Client: The target is a cupin domain-containing protein from Streptomyces: MAVDGSGTHTTALVRWEPGTDTSPAGVVRHDGWEEVYLLEGSMRDLTLGETFSRGFYTCRPPGMPHGPWVSEEGVTMLVITYPEAAAGR

The starting binder is this nanobody: QVQLQESGGGLEQPGGSLRLSCATSGVTSSIYLMGWYRQAPGKQRELVATFISTGPPYYADFVEGRFTISRDNAKNTVYLQMNGLRPEDTAVYYCHAFVIDRELRRGRDYWGQGTQVTVSS

Co-folded model of the target and the binder:
């Protein structure tokens, strides 16, 4: 995990183990922008019924609801988060 | 090419009502969310209401039951009925769509040009 000097802009490699299921957390939202790039494996969005796999990229605006997710085989992803003011950089 | 066109903004008195419309065109992929954000001067854009896929709508807490999102799939149009308007609802209201493009392997955001809602104090 890398965090910029201010601690408000983060970049992380995130691994979910096979069988990960975020259903107990439900649909979630966050206050800042979130970019996600899938590096290995896959995850299924239970609301959309869509499975995303290696190579998939998305950028979500602040407050956008998403999930819950299931990753049967596990997934590795690059996750980048930052506040809206930093998006103009 | 996805295009979003808002209409229905305007000037209202406190307690009044407005109905916003957003027509979509050019959508050939899955729409994950479609709804409304707003932005007041000097503030960050904030979610007002959205449909998540085919599920029930999601509302921000500040809506407090005053706004209702609806859709007409035959017209590819989403509406926001705004009742009980307050001066703090004054903002530019943006239509937003989050579209899954499987060929490009991307989730993409589309925004309309915005429509001004002004509620006098």
């Amino acid at each position: 995990m890398a965090v910029d000097g201010s601690g408000t802009h983060t970049t992380a490699l995130v691994r979910w183990e096979p069988g990960t299921d975020t259903s107990p957390a439900g649909v979630v939202r966050h206050d800042g922008w979130e970019e996600v790039y899938l590096l290995e494996g896959s995850m299924r969005d239970l609301t959309l019924g869509e499975t995303f796999s290696r190579g998939f990229y998305t950028c979500r605006p602040p407050g956008m609801p998403h999930g819950p997710w299931v990753s049967e085989e596990g997934v590795t992803m690059l996750v980048i988060t930052y506040p809206e003011a930093a998006a103009g950089r | 090419q996805v295009q979003l066109q808002e209409s229905g903004g305007g000037l209202e008195q406190p307690g009044g009502s407005l109905r916003l419309s957003c027509a979509t065109s050019g959508v050939t992929s899955s729409i994950y969310l479609m709804g409304w954000y707003r932005q007041a001067p000097g503030k960050q854009r904030e979610l007002v209401a959205t449909f998540i896929s085919t599920g029930p709508p999601y509302y921000a807490d500040f809506v407090e039951g005053r706004f209702t999102i609806s859709r007409d799939n035959a017209k590819n149009t989403v509406y926001l009925q705004m009742n009980g308007l307050r001066p703090e609802d004054t903002a530019v209201y943006y239509c937003h769509a989050f579209v899954i493009d499987r060929e490009l392997r991307r989730g993409r955001d589309y925004w309309g040009q915005g429509t001004q809602v002004t509620v006098s104090s």

Where do they meet?

Consultant: Mainly along a target strand around Phe56 to Cys59 and the following loop, which holds Pro61, Met64 and Pro65. The binder's CDR3 pairs backbone to backbone with the strand, while CDR1, CDR2 and framework residues cover the loop. Numbering is sequential along each chain, not by an antibody scheme. All structures and outcomes here are model predictions, untested by experiment.

Client: With that design as the reference, what does Y32L do in CDR1?

Consultant: Predicted binding is essentially unchanged. The tyrosine hydrogen-bonds to target Asp45 and the Gly67 backbone and touches Leu48, Met64 and His66. Leucine reaches only Leu48 and Glu50, so those hydrogen bonds seem dispensable. The reference stays.

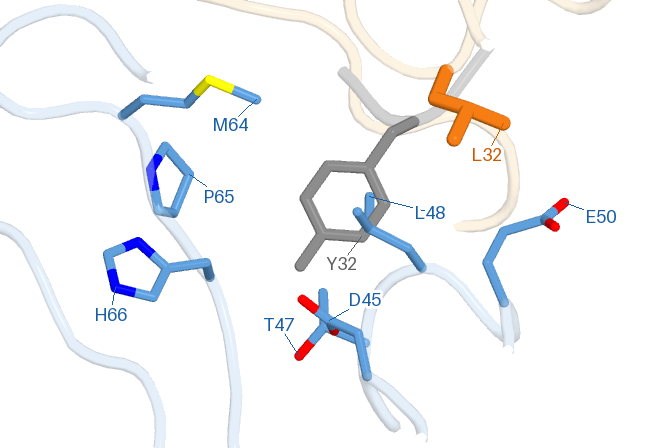
Y32L is shown near target Asp45, Leu48 and Glu50, with the old side chain gray, the new one orange and target residues blue. Only one of the repeated predictions is pictured each time, with dashes for its possible hydrogen bonds; the text counts only contacts that most of the models share.

Client: What about R106L+G107I in CDR3?

Consultant: Computed binding goes down, and the mutant is dropped. In the reference, binder Arg106 lies against target Tyr57, and Gly107 pairs with that residue's backbone. The mutant has no reliable placement, so its contacts cannot explain the loss.

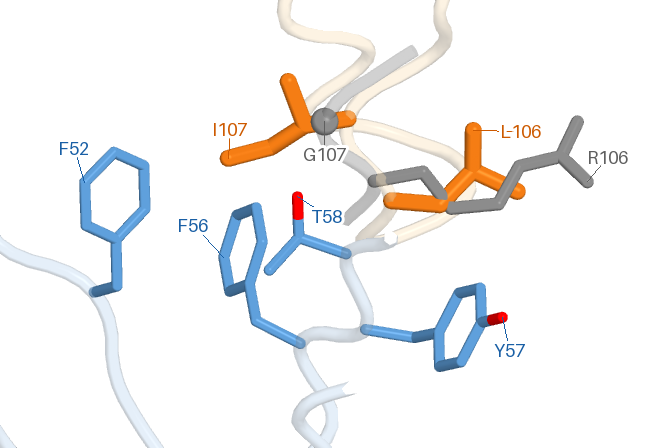
R106L+G107I is shown with target Phe52, Phe56, Tyr57 and Thr58.

Client: And F98W, also in CDR3?

Consultant: The modelled interaction gets much stronger, making this the reference. Phenylalanine touches only target Met64. Tryptophan adds Thr58 and Arg60 and hydrogen-bonds to the Cys59 backbone. Binder Gly107 also pairs with Cys59, and Asp109 meets target Trp33. The larger ring probably fills space between strand and loop, with its NH offering a donor that phenylalanine lacks.

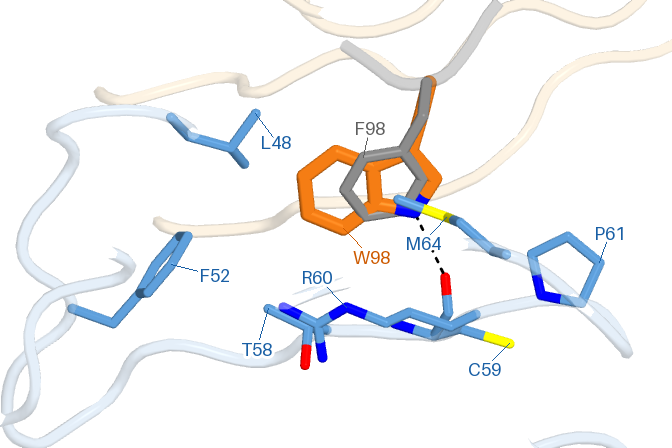
F98W is shown among target Thr58, Cys59, Arg60 and Met64.

Client: How does I52R+I100M fare?

Consultant: It is expected to reduce affinity and is not kept. In CDR2, arginine retains isoleucine's contact with target Thr47 but loses Pro65. In CDR3, methionine touches the same Glu50, Phe52 and Phe56 as before. Binder Trp98 also loses its bond to Cys59. A charged side chain may suit the nonpolar proline poorly, though neither mutation is isolated.

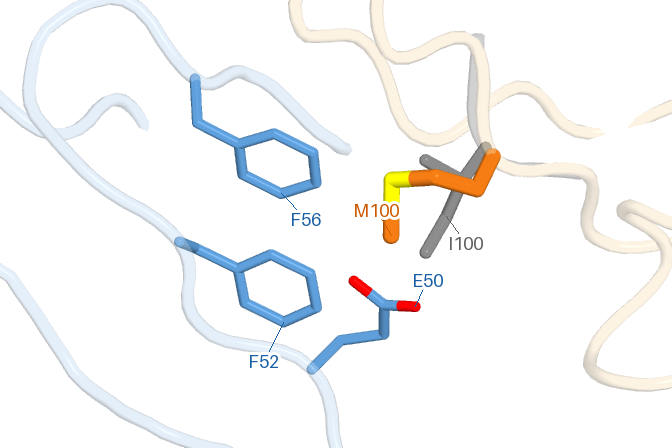
I100M is shown against target Glu50, Phe52 and Phe56.

Client: What happens with Y32N+I52F+Y58I+R105K?

Consultant: Predicted binding is improved, and all four enter the reference. In CDR2, binder Phe52 adds target Leu48 to its Thr47 and Pro65 contacts, while Ile58 keeps Arg29 and gains Pro65. In CDR3, Lys105 preserves arginine's hydrogen bonds to Ser53 and the Arg54 and Tyr57 backbones, and adds contact with Gly55. Asn32 gives up a bond to Glu50 and only grazes Leu48. Binder Trp98 now reaches Leu48 and bonds to Thr58 instead of Cys59. Better nonpolar coverage is a plausible cause, but no single mutation can take the credit.

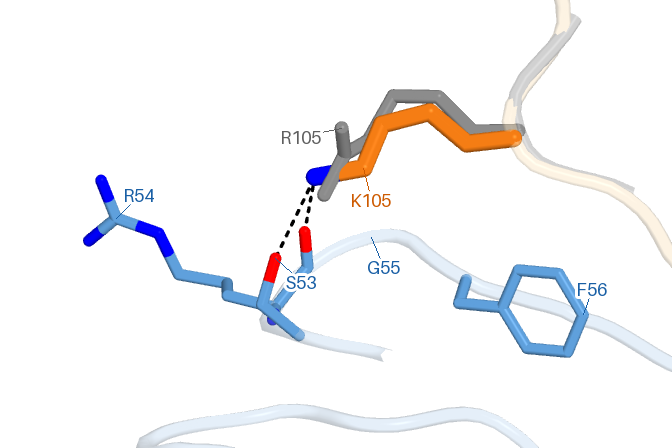
R105K is shown beside target Ser53, Arg54, Gly55 and Phe56.

Client: What does R102Q do in CDR3?

Consultant: The modelled interaction gets weaker, so arginine stays. Its salt bridge to target Glu50 gives way to neutral hydrogen bonds with Glu50 and the Thr51 backbone, plus contact with Phe56. Binder Trp98 also loses Leu48 and its Thr58 bond. Glutamine's new contacts apparently do not make up for these losses.

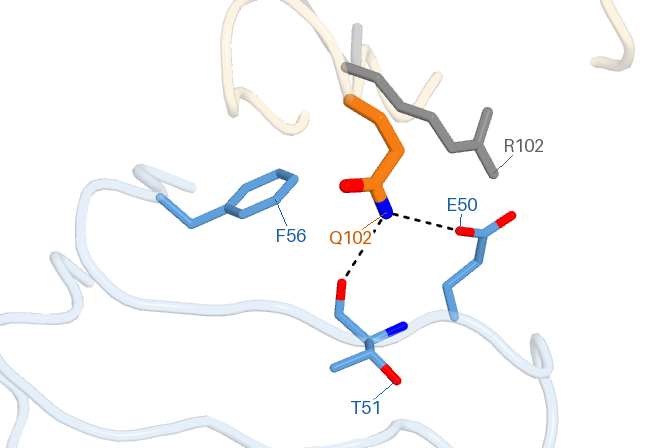
R102Q is shown with target Glu50, Thr51 and Phe56.

Client: And R106Y, further along that loop?

Consultant: Computed binding goes down, and the reference stands. Arginine only brushes target Phe56 and Tyr57, whereas tyrosine settles against Tyr57. Elsewhere, binder Trp98 loses Leu48, Ile58 loses Arg29, and the contacts around target Glu84 rearrange. The local contact looks favorable, so any cost may lie in those wider shifts.

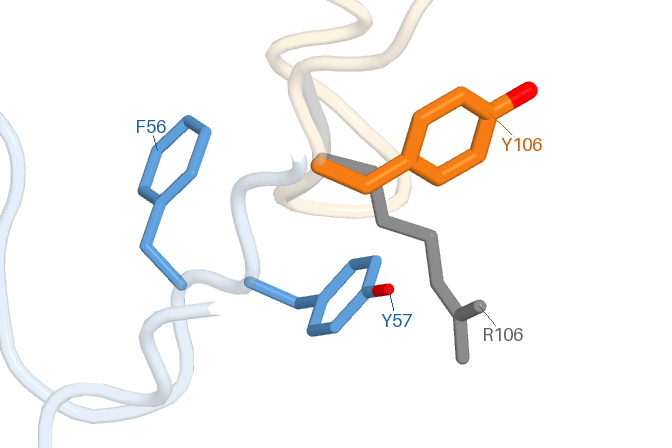
R106Y is shown next to target Phe56 and Tyr57.

Client: What comes of K105Y+G107Q?

Consultant: Predicted binding is reduced, so neither is retained. Tyrosine keeps the backbone pairing with target Tyr57 but loses lysine's hydrogen bonds to Ser53 and the Arg54 backbone. Glutamine also stays paired with Tyr57, and trades glycine's Thr58 bond for one to Cys59. The missing lysine bonds may matter, although the two effects cannot be separated.

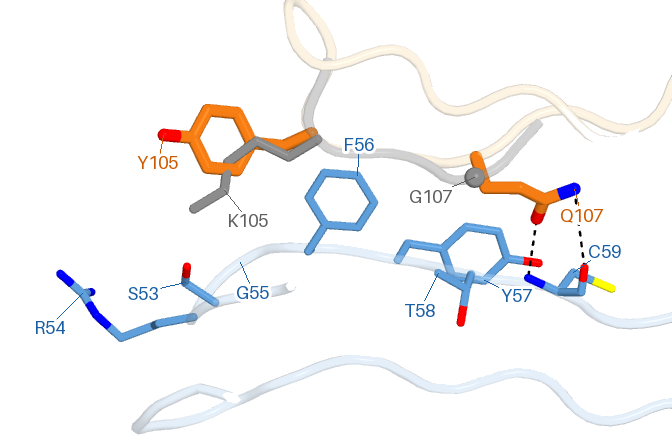
K105Y+G107Q is shown along target Ser53 to Cys59.

Client: How about L33G+I100G, in CDR1 and CDR3?

Consultant: The modelled interaction gets far weaker, and the mutant is discarded. Binder Leu33 normally covers target Met64 and Pro65, and Ile100 covers Glu50 and Phe52. No trustworthy complex emerges with the glycines. Removing both side chains probably strips away nonpolar surface and may loosen the loops.

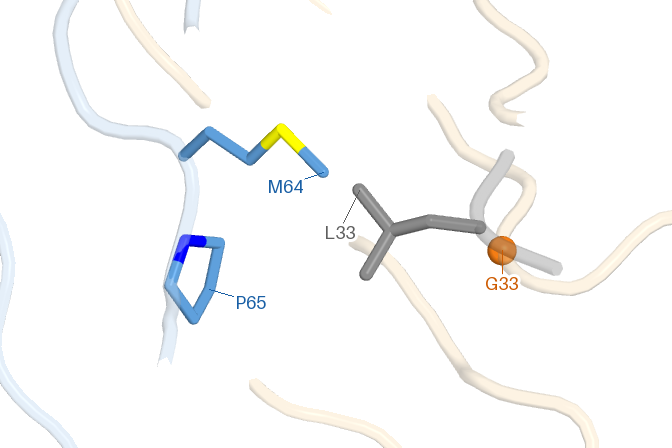
L33G is shown beside target Met64 and Pro65.

Client: And L33W alone?

Consultant: Computed binding stays about level, so leucine remains. Tryptophan keeps target Met64 and Pro65 and adds Thr47 and Leu48, but binder Phe52 loses Pro65 and Ile58 loses Arg29. The ring seems to fit, with its gains offset by its neighbors' losses.

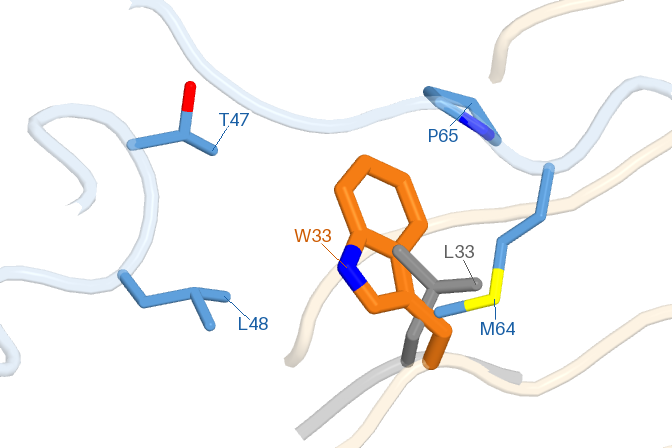
L33W is shown with target Thr47, Leu48, Met64 and Pro65.

Client: What is the effect of P56K+D109N?

Consultant: The pair is expected to enhance affinity and joins the reference. Binder position 56, in CDR2, has no lasting target contact as either residue. In CDR3, Asp109 only skims target Cys59, Pro61 and Met64, whereas asparagine hydrogen-bonds to the Cys59 backbone. Binder Ile58 loses Arg29. A neutral amide able to donate a hydrogen bond may suit this strand better than a carboxylate, but Lys56 could contribute indirectly.

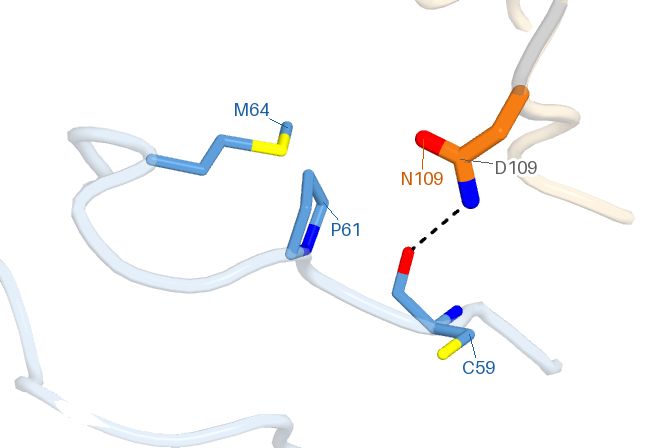
D109N is shown near target Cys59, Pro61 and Met64.

Client: What about N32S+R102W?

Consultant: Predicted binding hardly changes, and the reference is kept. Serine rests against target Leu48, which asparagine only grazes. Tryptophan gives up the Glu50 salt bridge and lies against Glu50 and target Phe52. The salt bridge therefore seems replaceable, perhaps by broad ring contact, though serine may also compensate.

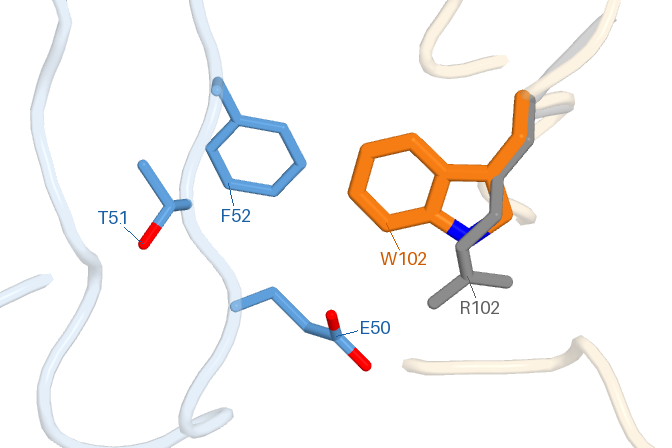
R102W is shown with target Glu50, Thr51 and Phe52.

Client: How does L33V+R106N+G107A+N109T compare?

Consultant: Computed binding goes down, so it is set aside. Valine keeps target Met64 but swaps Pro65 for Leu48. Asn106 touches Tyr57, and Ala107 pairs with the Tyr57 and Cys59 backbones. Thr109 meets target Trp33 and Pro61 but lacks asparagine's Cys59 bond. Framework hydrogen bonds to Glu84 and Asp31 also disappear. With gains and losses so mixed, no single cause stands out.

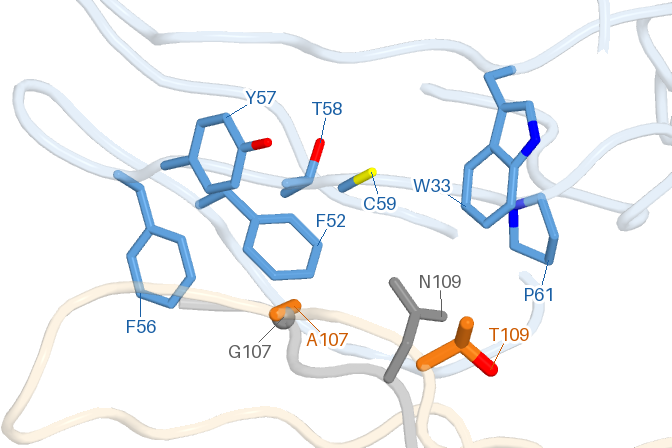
G107A and N109T are shown with target Trp33, Tyr57, Thr58, Cys59 and Pro61.

Client: And W98F+R102Y?

Consultant: Predicted binding is sharply reduced, and the reference holds. Phenylalanine retains only target Met64, losing Leu48, Phe56 and Thr58. Tyrosine replaces the Glu50 salt bridge with a hydrogen bond and surface contact. Given the isolated effect of F98W, losing tryptophan is probably much of the cost.

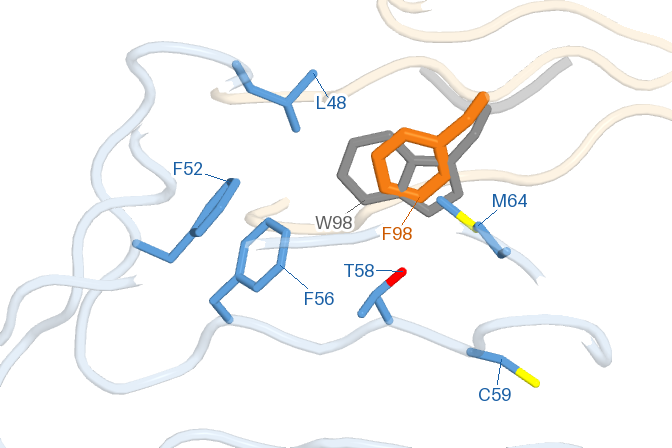
W98F is shown among target Leu48, Phe56, Thr58 and Met64.

Client: What does R102N+K105W+R106W+N109Y do to CDR3?

Consultant: The modelled interaction gets much weaker, and none is carried forward. The mutations remove side chains that bond to target Glu50, Ser53, Arg54 and Cys59, and introduce bulky rings along the strand. Either change could hurt, but the mutant's position is too uncertain to tell.

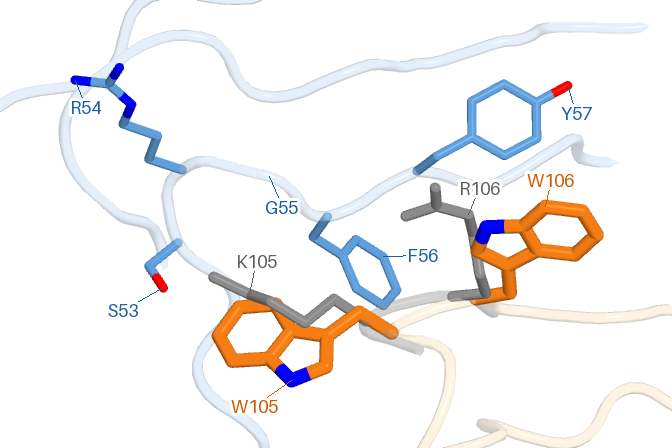
K105W and R106W are shown along target Ser53 to Tyr57.

Client: What about M34T in CDR1?

Consultant: Predicted binding is about the same, and methionine stays. Neither residue makes steady contact with the target, which fits the lack of effect.

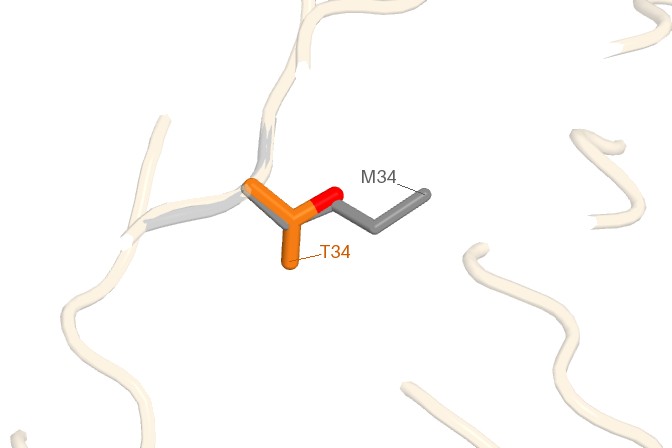
M34T is shown with no target residue close enough to draw.

Client: And I58F+W98F+G107Q+N109V?

Consultant: It is expected to reduce affinity greatly and is not adopted. The binder shifts position. Its Phe58 leaves target Pro65 for Arg15 and Thr76, while Phe98 moves to target Tyr37, Tyr57 and Leu78. Gln107 touches Tyr57 without backbone pairing, and Val109 meets target Tyr37 instead of bonding to Cys59. Losing several anchors together probably unseats the binder.

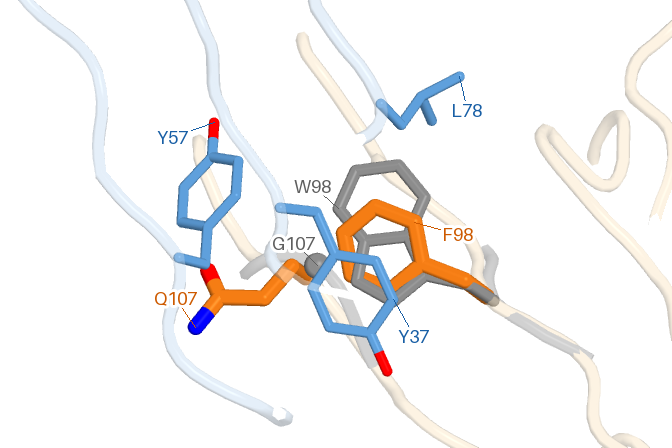
W98F and G107Q are shown with target Tyr37, Tyr57 and Leu78, with the old binder laid onto the new pose.

Client: Which design is best overall?

Consultant: The one carrying Y32N+I52F+P56K+Y58I+F98W+R105K+D109N. Its predicted binding is greatly improved over the start, and its interface is modelled with confidence: QVQLQESGGGLEQPGGSLRLSCATSGVTSSINLMGWYRQAPGKQRELVATFFSTGKPIYADFVEGRFTISRDNAKNTVYLQMNGLRPEDTAVYYCHAWVIDRELKRGRNYWGQGTQVTVSS

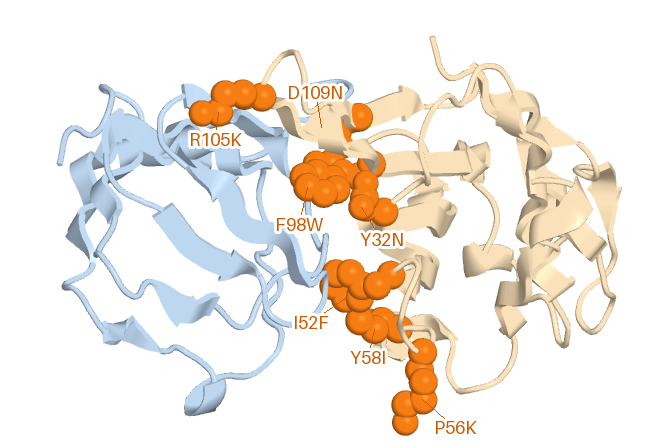
The whole final complex is shown with the target pale blue, the binder pale orange and side chains that differ from the start as orange spheres.

Client: What does this target want from a binder?

Consultant: Above all, the predictions favor tryptophan at binder position 98, spanning target Leu48, Phe56, Thr58 and Met64. They also favor CDR3 pairing with the target strand, with Lys105 bonding to Ser53 and Arg54, Gly107 to Tyr57 and Thr58, and Asn109 to Cys59. Those choices rest on combined mutants, so they are less certain.

Nonpolar side chains are favored at binder positions 33, 52 and 58 around target Pro65, and at 100 against target Phe52. Binder Tyr37, His96 and Trp111 cover Pro61, while framework glutamines bond to Glu84. Facing Glu50, arginine at 102 is preferred to glutamine, though tryptophan is tolerated alongside Ser32. Binder positions 32 and 34 appear forgiving.

The predictions argue against phenylalanine at 98, tyrosine at 106, glycines at both 33 and 100, and replacing several CDR3 anchors at once. Every mutant that replaces Gly107 also has lower predicted binding, although always with other mutations present.